# Designing an antibody Fv against a Planctomycetaceae receiver domain protein

The starting design is an antibody Fv that sits with loops from both VH and VL against its target, a cyclic-phosphate processing Receiver domain-containing protein from Planctomycetaceae.

Target sequence: MRIYVDDERRAPTGWQQVRRPQEAIEFLKIGAVRELSLGNDARGTGDEVLRWIQEAVSTCDFDPPVIVVHTVNPAARNRLTNGIRTIQLMTECCCGAD

Starting design: VH: QVQLKQSGPGLVAPSQSLSITCTVSGFDFTEYGFSWVRQPPGKGLEWLGVIPPLGLQFYNSALKSRLTISKDNSKSQVFLKMNSLQSEDTARYYCASIAEYYNIMEYWGQGTSVTVSA VL: DVLMTQSPLSLPVSLGDQASISCRSSQSLVGKNGNKYLEWYLQKPGQSPKLLIYKGSNRASGVPNRFSGSGSGTDFTLKISRVEAEDLGVYYCFQTAESPETFGGGTKLEIK

In silico complex, binder last:
């Protein structure tokens, strides 16, 4: 499943629209999420989803999706991109023995 | 004890709609997700879709245009609706509860036999 | 969609025999942290499917230890060390790595 997290923009064809971070987290828990595209809003919805993923990966029991950013806002893009890199590095630590 | 009880069997005319109710007991309904699966006579299983606890559904894309999954937390019920039925939709329809991670269908209803005929 | 291919389609056995059922997927079912998105279900005659194995090798609650799941990548196996009468029915593998989630075609375990 491909999840497009955005409160306003319409998801591309083949992507599931998700407007609330808790809804995205529910699909992530189910485990069928292969790709995640993060937008930005004033509420920090993308940041909340990334924070949850970071905590889930820290247990080494969660497989993060491929995470991309579709916002063009420079500060939000940099923040979300840094969070994605942190998740990648944490995942590599788990898989160092895998 | 966990139970998923499905509504009784249905005869459905071609081009009509199917509605099935799955009534759940034995756990906190609001904390679980549910999937629907169907099985044509003498054939294998087909996954139809899922409704997580907060109610934002995800459907098998092949059926998405005809399919609605919904729930009523106050009644501990999950619903399947399918429109524009054809003979190929003749099947036994199952609801199943989802464990928290990995879309694991832990508990299943008894199934509802649906026949599409004139 | 991920294609799931089971073999054999029919597996005749005598009670007490070992049985082995294969499931192959058109793409890897293994996540970045090594989780295996492959489940096994048994459907006994006239009954609903029942979960046997999740995450490739974990037995569901109440499932006897004569059932074991193994495999990785695209190739998975369910083994029954000593077949009992209550084990007869159709076995389905199920992938949850990619939506739509898909079942294999089934393997019927039956008495010779």
């Amino acid at each position: 499943m491909r999840i497009y997290v955005d409160d306003e923009r319409r998801a591309p064809t083949g992507w599931q629209q998700v407007r609330r971070p808790q809804e995205a987290i529910e699909f992530l828990k189910i485990g069928a999420v292969r790709e995640l595209s993060l937008g930005n809003d004033a509420r920090g919805t993308g940041d909340e989803v990334l924070r949850w993923i970071q905590e889930a990966v820290s247990t080494c029991d969660f497989d993060p999706p491929v995470i991309v950013v579709h916002t063009v806002n420079p500060a939000a893009r940099n923040r979300l991109t840094n969070g994605i890199r942190t998740i990648q590095l944490m995942t590599e630590c788990c898989c160092g023995a895998d | 004890q966990v139970q998923l009880k499905q509504s009784g069997p249905g005869l459905v005319a071609p081009s009509q709609s199917l509605s099935i109710t799955c009534t759940v007991s034995g756990f906190d309904f609001t904390e679980y997700g549910f999937s629907w699966v169907r099985q044509p006579p003498g054939k294998g299983l087909e996954w139809l879709g899922v409704i997580p606890p907060l109610g934002l559904q995800f459907y098998n894309s092949a059926l998405k245009s005809r399919l609605t999954i919904s729930k009523d937390n106050s009644k501990s019920q999950v619903f399947l609706k399918m429109n524009s039925l054809q003979s190929e939709d003749t099947a036994r329809y199952y609801c199943a509860s989802i464990a928290e991670y990995y879309n694991i269908m832990e508990y299943w209803g008894q199934g509802t036999s649906v026949t599409v005929s004139a | 969609d991920v294609l799931m291919t089971q073999s054999p389609l029919s597996l005749p056995v005598s009670l007490g025999d070992q049985a082995s059922i294969s499931c192959r997927s058109s793409q890897s079912l293994v996540g970045k942290n090594g989780n295996k998105y492959l489940e096994w279900y048994l459907q006994k005659p006239g009954q609903s499917p029942k979960l046997l194995i999740y995450k490739g090798s974990n037995r569901a609650s109440g499932v006897p230890n004569r059932f074991s799941g193994s495999g990785s990548g695209t190739d998975f196996t369910l083994k029954i060390s000593r077949v009992e009468a209550e084990d007869l029915g159709v076995y389905y593998c199920f992938q949850t790595a990619e939506s739509p989630e898909t079942f294999g075609g089934g393997t019927k375990l039956e008495i010779k």

In VH, CDR-H2 lies against the target helix bearing Glu23, Glu26 and Phe27, while CDR-H3 forms backbone hydrogen bonds with target Lys29 and Ile30. In VL, CDR-L1 meets the target loop from Asp61 to Asp63, and CDR-L3 reaches target Met1 and Arg34. Numbering runs sequentially along each chain.

Every structure and binding effect here is computed by a predictive model, not measured.

## VH Q57T

What happens when VH Gln57 in CDR-H2 becomes the shorter threonine? The candidate is a better predicted binder and becomes the working design. Either residue only grazes target Gln16 and Phe27. Meanwhile, VH Phe58 stops packing against target Gln16, and VL Ala97 loses its hydrogen bond to target Arg34. These contacts do not explain the gain.

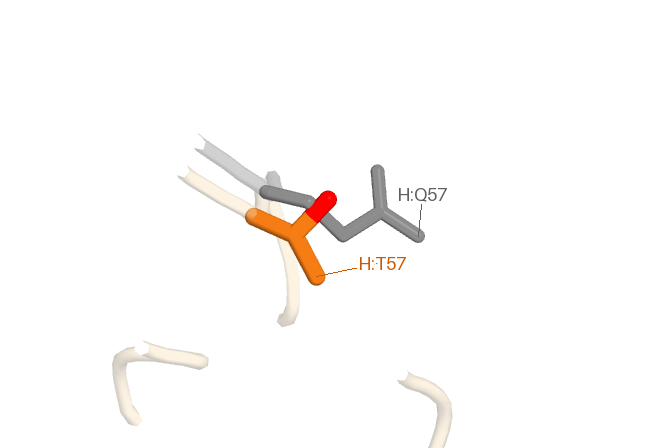
VH Q57T, with the old side chain gray and the new one orange; target residues, blue in other close-ups, are too distant to be drawn. Dashes in these pictures mark polar contacts in a single prediction; a bond that most other predictions lack is treated as absent in the text.

## VL N35L

How does leucine fare in place of VL Asn35 in CDR-L1? It is predicted to diminish binding and is dropped. Asparagine hydrogen-bonds to target Asp63 and the Asp61 backbone, whereas leucine simply rests against Asp61 and Phe62. This acidic loop probably suits a hydrogen-bond donor better, even though VL Lys55 gains a salt bridge to target Asp61.

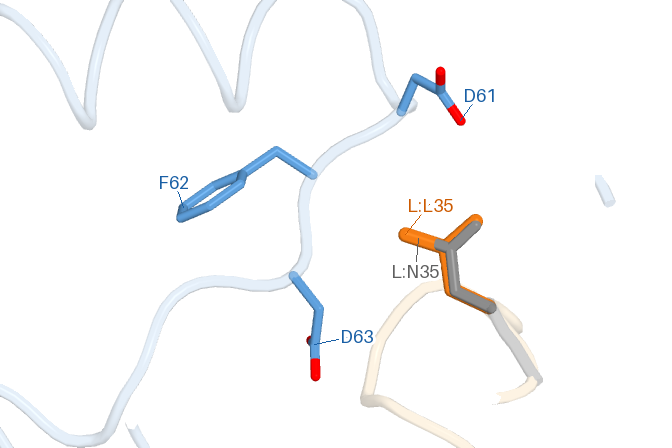
VL N35L beside target Asp61, Phe62 and Asp63.

## VH L56G, Y101F and N103S with VL Y37H

What comes of shrinking these four side chains together? The candidate scores below the working design, which stays. VH Gly56 gives up leucine's packing against target Glu23 and Phe27, VH Ser103 loses the backbone hydrogen bond to target Ile30, and VL His37 loses tyrosine's bond to target Asp63. VH Phe101 adds contact with target Phe62. The losses plausibly outweigh the gains, but no single substitution can be blamed.

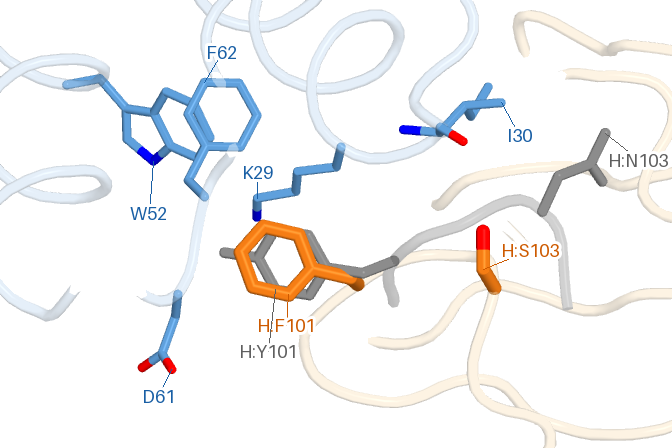
VH Y101F and N103S with target Lys29, Ile30, Trp52, Asp61 and Phe62.

## VL S99P

Does proline suit VL position 99 in CDR-L3? By the model, this candidate is less likely to bind, so serine stays. Proline nestles against target Ala32, which serine only brushes, but VH Pro52 and Phe58 both lose their packing against target Phe27. The rigid ring may disturb how the Fv meets the helix.

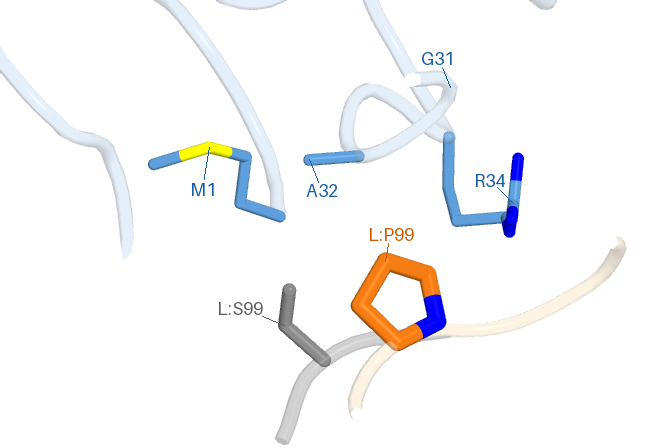
VL S99P near target Met1, Gly31, Ala32 and Arg34.

## VH L54E

What if VH Leu54 in CDR-H2 becomes glutamate? The result is a far poorer predicted binder and is discarded. Leucine lies against target Gln22, Glu23 and Glu26, with a backbone hydrogen bond to Glu26. With glutamate, the model cannot place the Fv reliably. Repulsion from the two target glutamates is a likely cause.

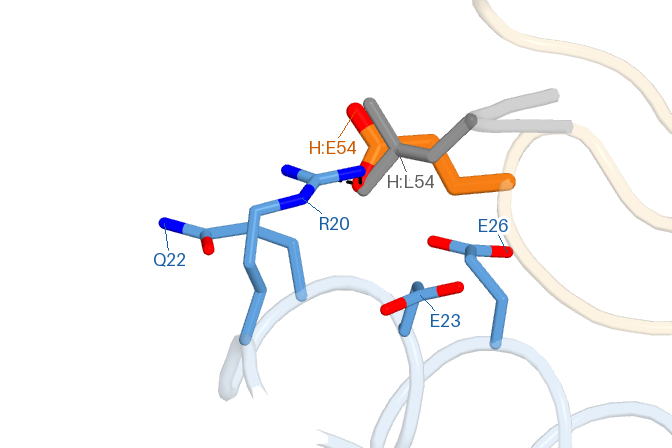
VH L54E with target Arg20, Gln22, Glu23 and Glu26.

## VH V50I with VL G31S, Y37L and E98S

How do these substitutions across three loops combine? They score far below the working design, and none is kept. No dependable binding arrangement emerges. Beforehand, VL Tyr37 hydrogen-bonds to target Asp63 and VL Glu98 forms a salt bridge with target Arg34, while the other two positions make little contact. Removing those polar links may matter, though neither change is isolated.

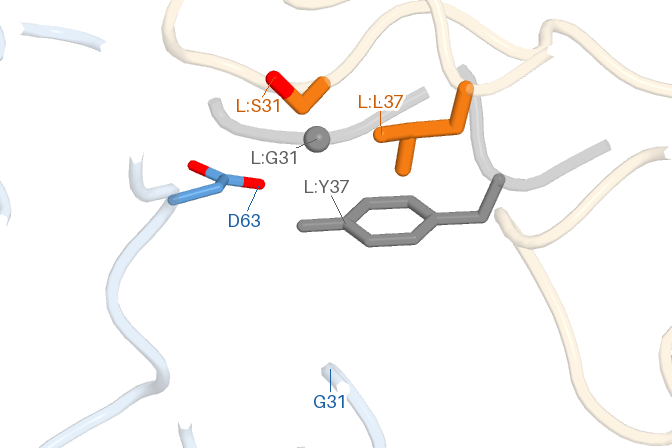
VL Y37L and G31S near target Gly31 and Asp63.

## VL S99D

What does aspartate do in place of VL Ser99? It is predicted to boost binding and joins Q57T in the working design. Serine's glancing contact with target Met1 becomes closer packing. A negative charge may also suit nearby target Arg2, although no salt bridge from Asp99 is seen.

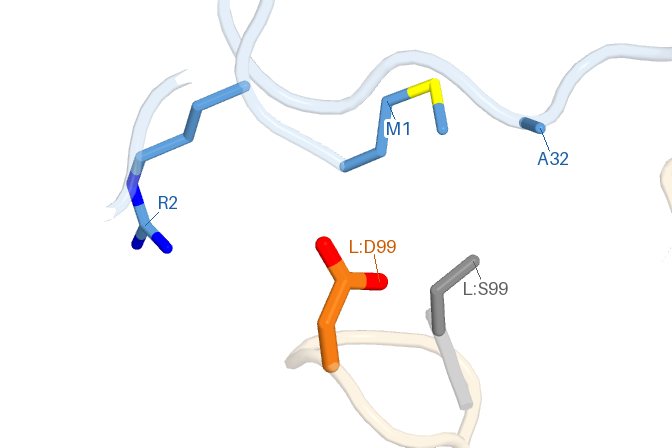
VL S99D beside target Met1, Arg2 and Ala32.

## VH Y101G

What follows when VH Tyr101 in CDR-H3 becomes glycine? The substitution is predicted to destabilize the complex greatly, so tyrosine remains. In the current working design, it lies against target Lys29, Trp52, Ala56, Asp61 and Phe62. Glycine keeps only the backbone hydrogen bond to Lys29, and the Fv shifts. A substantial side chain here probably helps hold the loop in place.

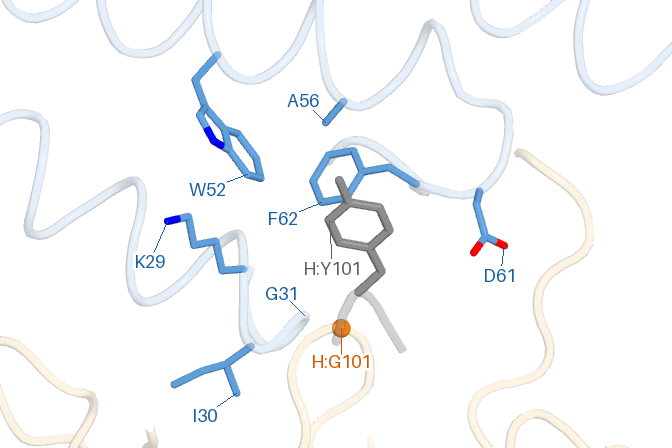
VH Y101G among target Lys29, Trp52, Ala56, Asp61 and Phe62.

## VH P52A, L54A and Y102K with VL A97L

What is the effect of two alanines in CDR-H2, a lysine in CDR-H3 and a leucine in CDR-L3? The candidate is more likely to bind, by the model, and all four substitutions enter the working design.

Both alanines keep contact with target Glu26. VH position 52 stops packing against target Ile30, but VH Pro53 and Ile98 take that up. VH Lys102 loses tyrosine's hydrogen bonds to target Asp61, while VL Leu97 settles against target Arg34, which alanine scarcely reaches. Added packing may outweigh the lost polar contacts, but the credit belongs to the group.

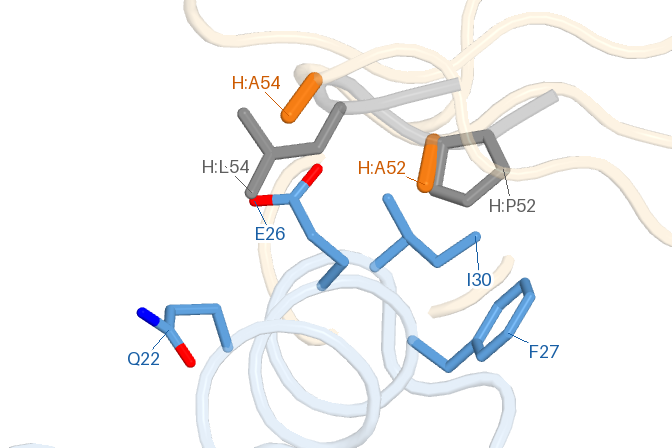
VH P52A and L54A with target Gln22, Glu26, Phe27 and Ile30.

## VH F58N

How does asparagine compare with VH Phe58? It scores about level with the working design, which keeps phenylalanine. Contact with target Met1 survives, while packing against target Phe27 goes. Other CDR-H2 residues also cover Phe27, perhaps making the ring dispensable.

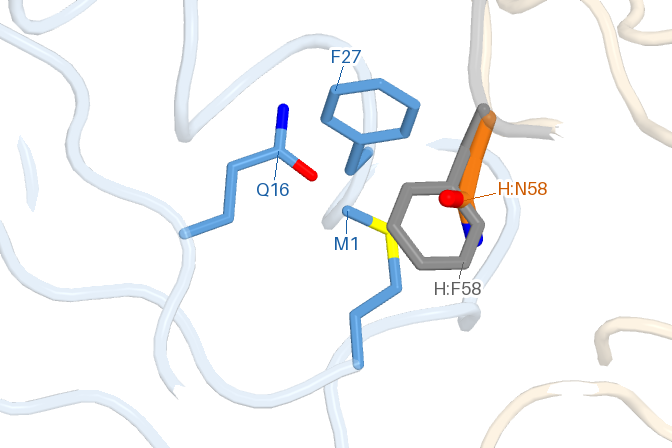
VH F58N near target Met1, Gln16 and Phe27.

## VH T57Q

What happens if VH Thr57 returns to glutamine? Predicted binding is essentially unchanged, and threonine stays. Both residues merely skim target Phe27. Threonine's earlier advantage seems to depend on the surrounding design.

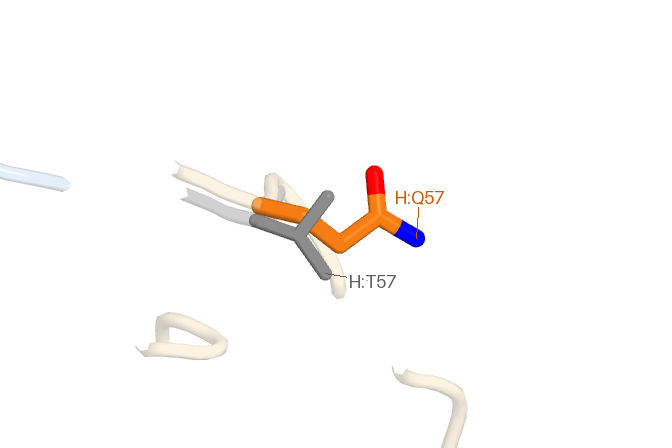
VH T57Q, with no target residue near enough to be drawn.

## VH V50K, L56I, E100S and Y101F

Do these four VH substitutions alter the prediction? The candidate is about as likely to bind, by the model, and is not adopted. VH positions 50 and 100 remain marginal to the interface. Ile56 preserves leucine's contacts with the target helix, and Phe101 preserves all of tyrosine's contacts, suggesting that the hydroxyl adds little.

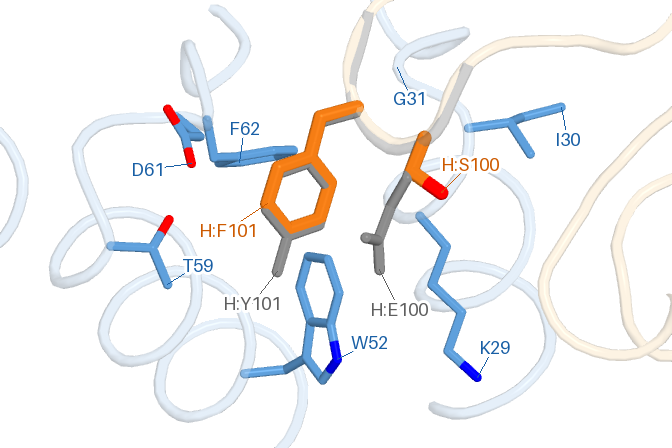
VH Y101F and E100S with target Lys29, Trp52, Thr59, Asp61 and Phe62.

## VH Y101K

How does lysine fare in place of VH Tyr101? It gives a comparable predicted binder, and tyrosine is retained. Lysine keeps the backbone bond to target Lys29 and the contact with Phe62, trading the remaining packing for a salt bridge to Asp61. A long, positively charged side chain can apparently stand in for the ring.

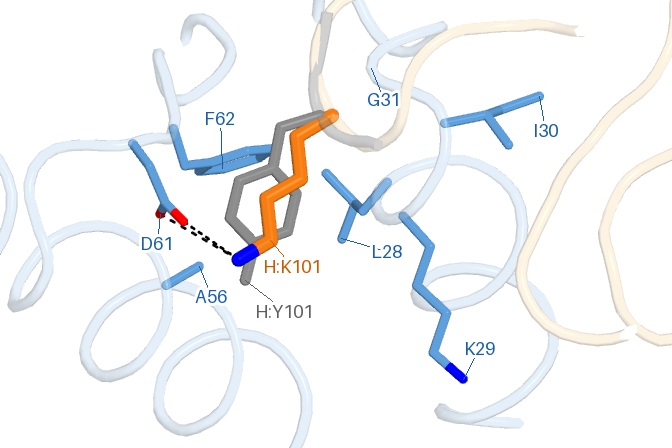
VH Y101K beside target Lys29, Ala56, Asp61 and Phe62.

## VL K32W

What if VL Lys32 in CDR-L1 becomes tryptophan? The two versions score much alike, so lysine stays. The salt bridge to target Glu35 disappears, but both side chains lean on target Val66. That charge pair may contribute little, or the larger nonpolar surface may compensate.

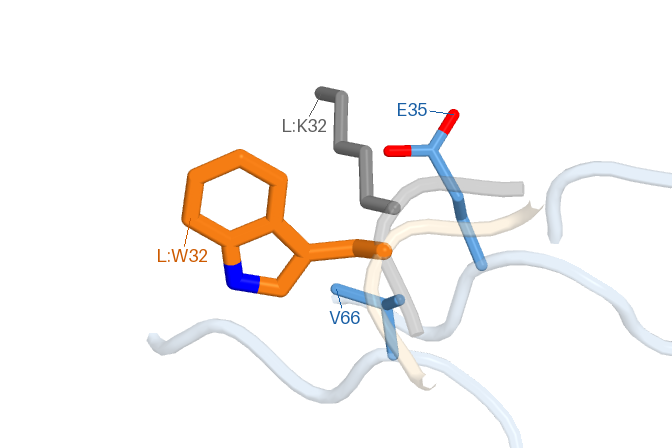
VL K32W with target Glu35 and Val66.

## VL Y37R

Does arginine suit the place of VL Tyr37? It is predicted to destabilize the complex and is set aside. Tyrosine now lies against target Arg34. Arginine hardly reaches that residue, and VL Thr96 also loses a hydrogen bond to it. Lost packing and neighbouring positive charges are plausible reasons.

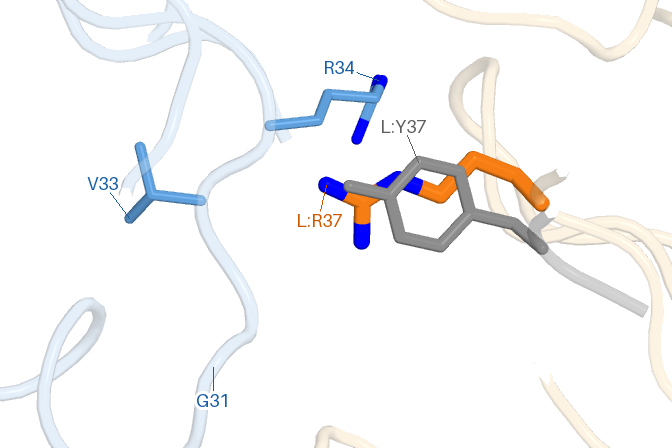
VL Y37R near target Gly31, Val33 and Arg34.

## VL K55Y

What does tyrosine change in place of VL Lys55 in CDR-L2? Predicted binding holds roughly steady, and the working design stands. The salt bridge to target Asp63 fades to a faint contact, while VH Lys102 gains a salt bridge and a hydrogen bond to target Asp61. These changes may offset each other.

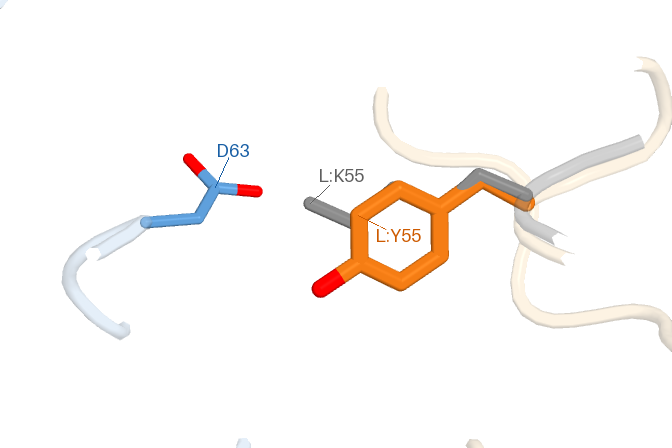
VL K55Y beside target Asp63.

## The final design: VH P52A, L54A, Q57T and Y102K with VL A97L and S99D

The best design overall carries these six substitutions. It is a far better predicted binder than the start, and its interface is modelled with confidence.

Final sequence: VH: QVQLKQSGPGLVAPSQSLSITCTVSGFDFTEYGFSWVRQPPGKGLEWLGVIAPAGLTFYNSALKSRLTISKDNSKSQVFLKMNSLQSEDTARYYCASIAEYKNIMEYWGQGTSVTVSA VL: DVLMTQSPLSLPVSLGDQASISCRSSQSLVGKNGNKYLEWYLQKPGQSPKLLIYKGSNRASGVPNRFSGSGSGTDFTLKISRVEAEDLGVYYCFQTLEDPETFGGGTKLEIK

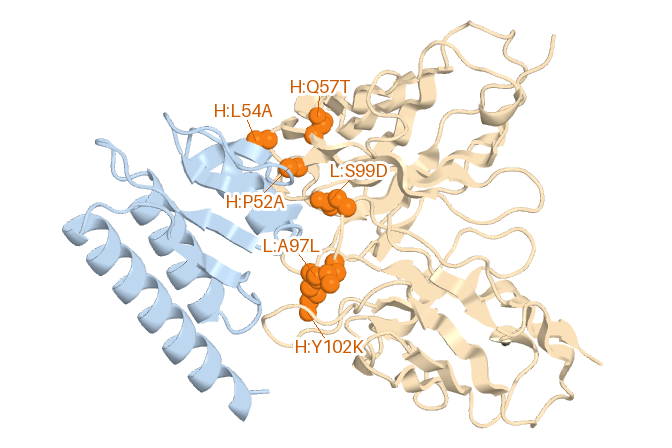
The whole final complex, with the target pale blue, the binder pale orange and side chains that differ from the start as orange spheres.

## What this target wants from a binder

The predictions favor nonpolar CDR-H2 residues over the target helix at Glu23, Glu26, Phe27 and Ile30. Alanine serves at VH 52 and 54 in the combination tested, alongside proline at 53 and leucine or isoleucine at 56. In CDR-H3, VH 101 and 103 make backbone hydrogen bonds with target Lys29 and Ile30. Position 101 appears to need a side chain that reaches target Asp61 and Phe62, whether an aromatic ring or lysine.

In VL, the favored arrangement surrounds target Arg34 with Tyr37, Thr96 and Leu97, and sets the acidic Glu98 and Asp99 by target Arg2 and Met1. VH 58, VL 32 and VL 55 each tolerate the replacement tried.

The predictions argue against glutamate at VH 54, glycine at VH 101, leucine at VL 35, arginine at VL 37 and proline at VL 99.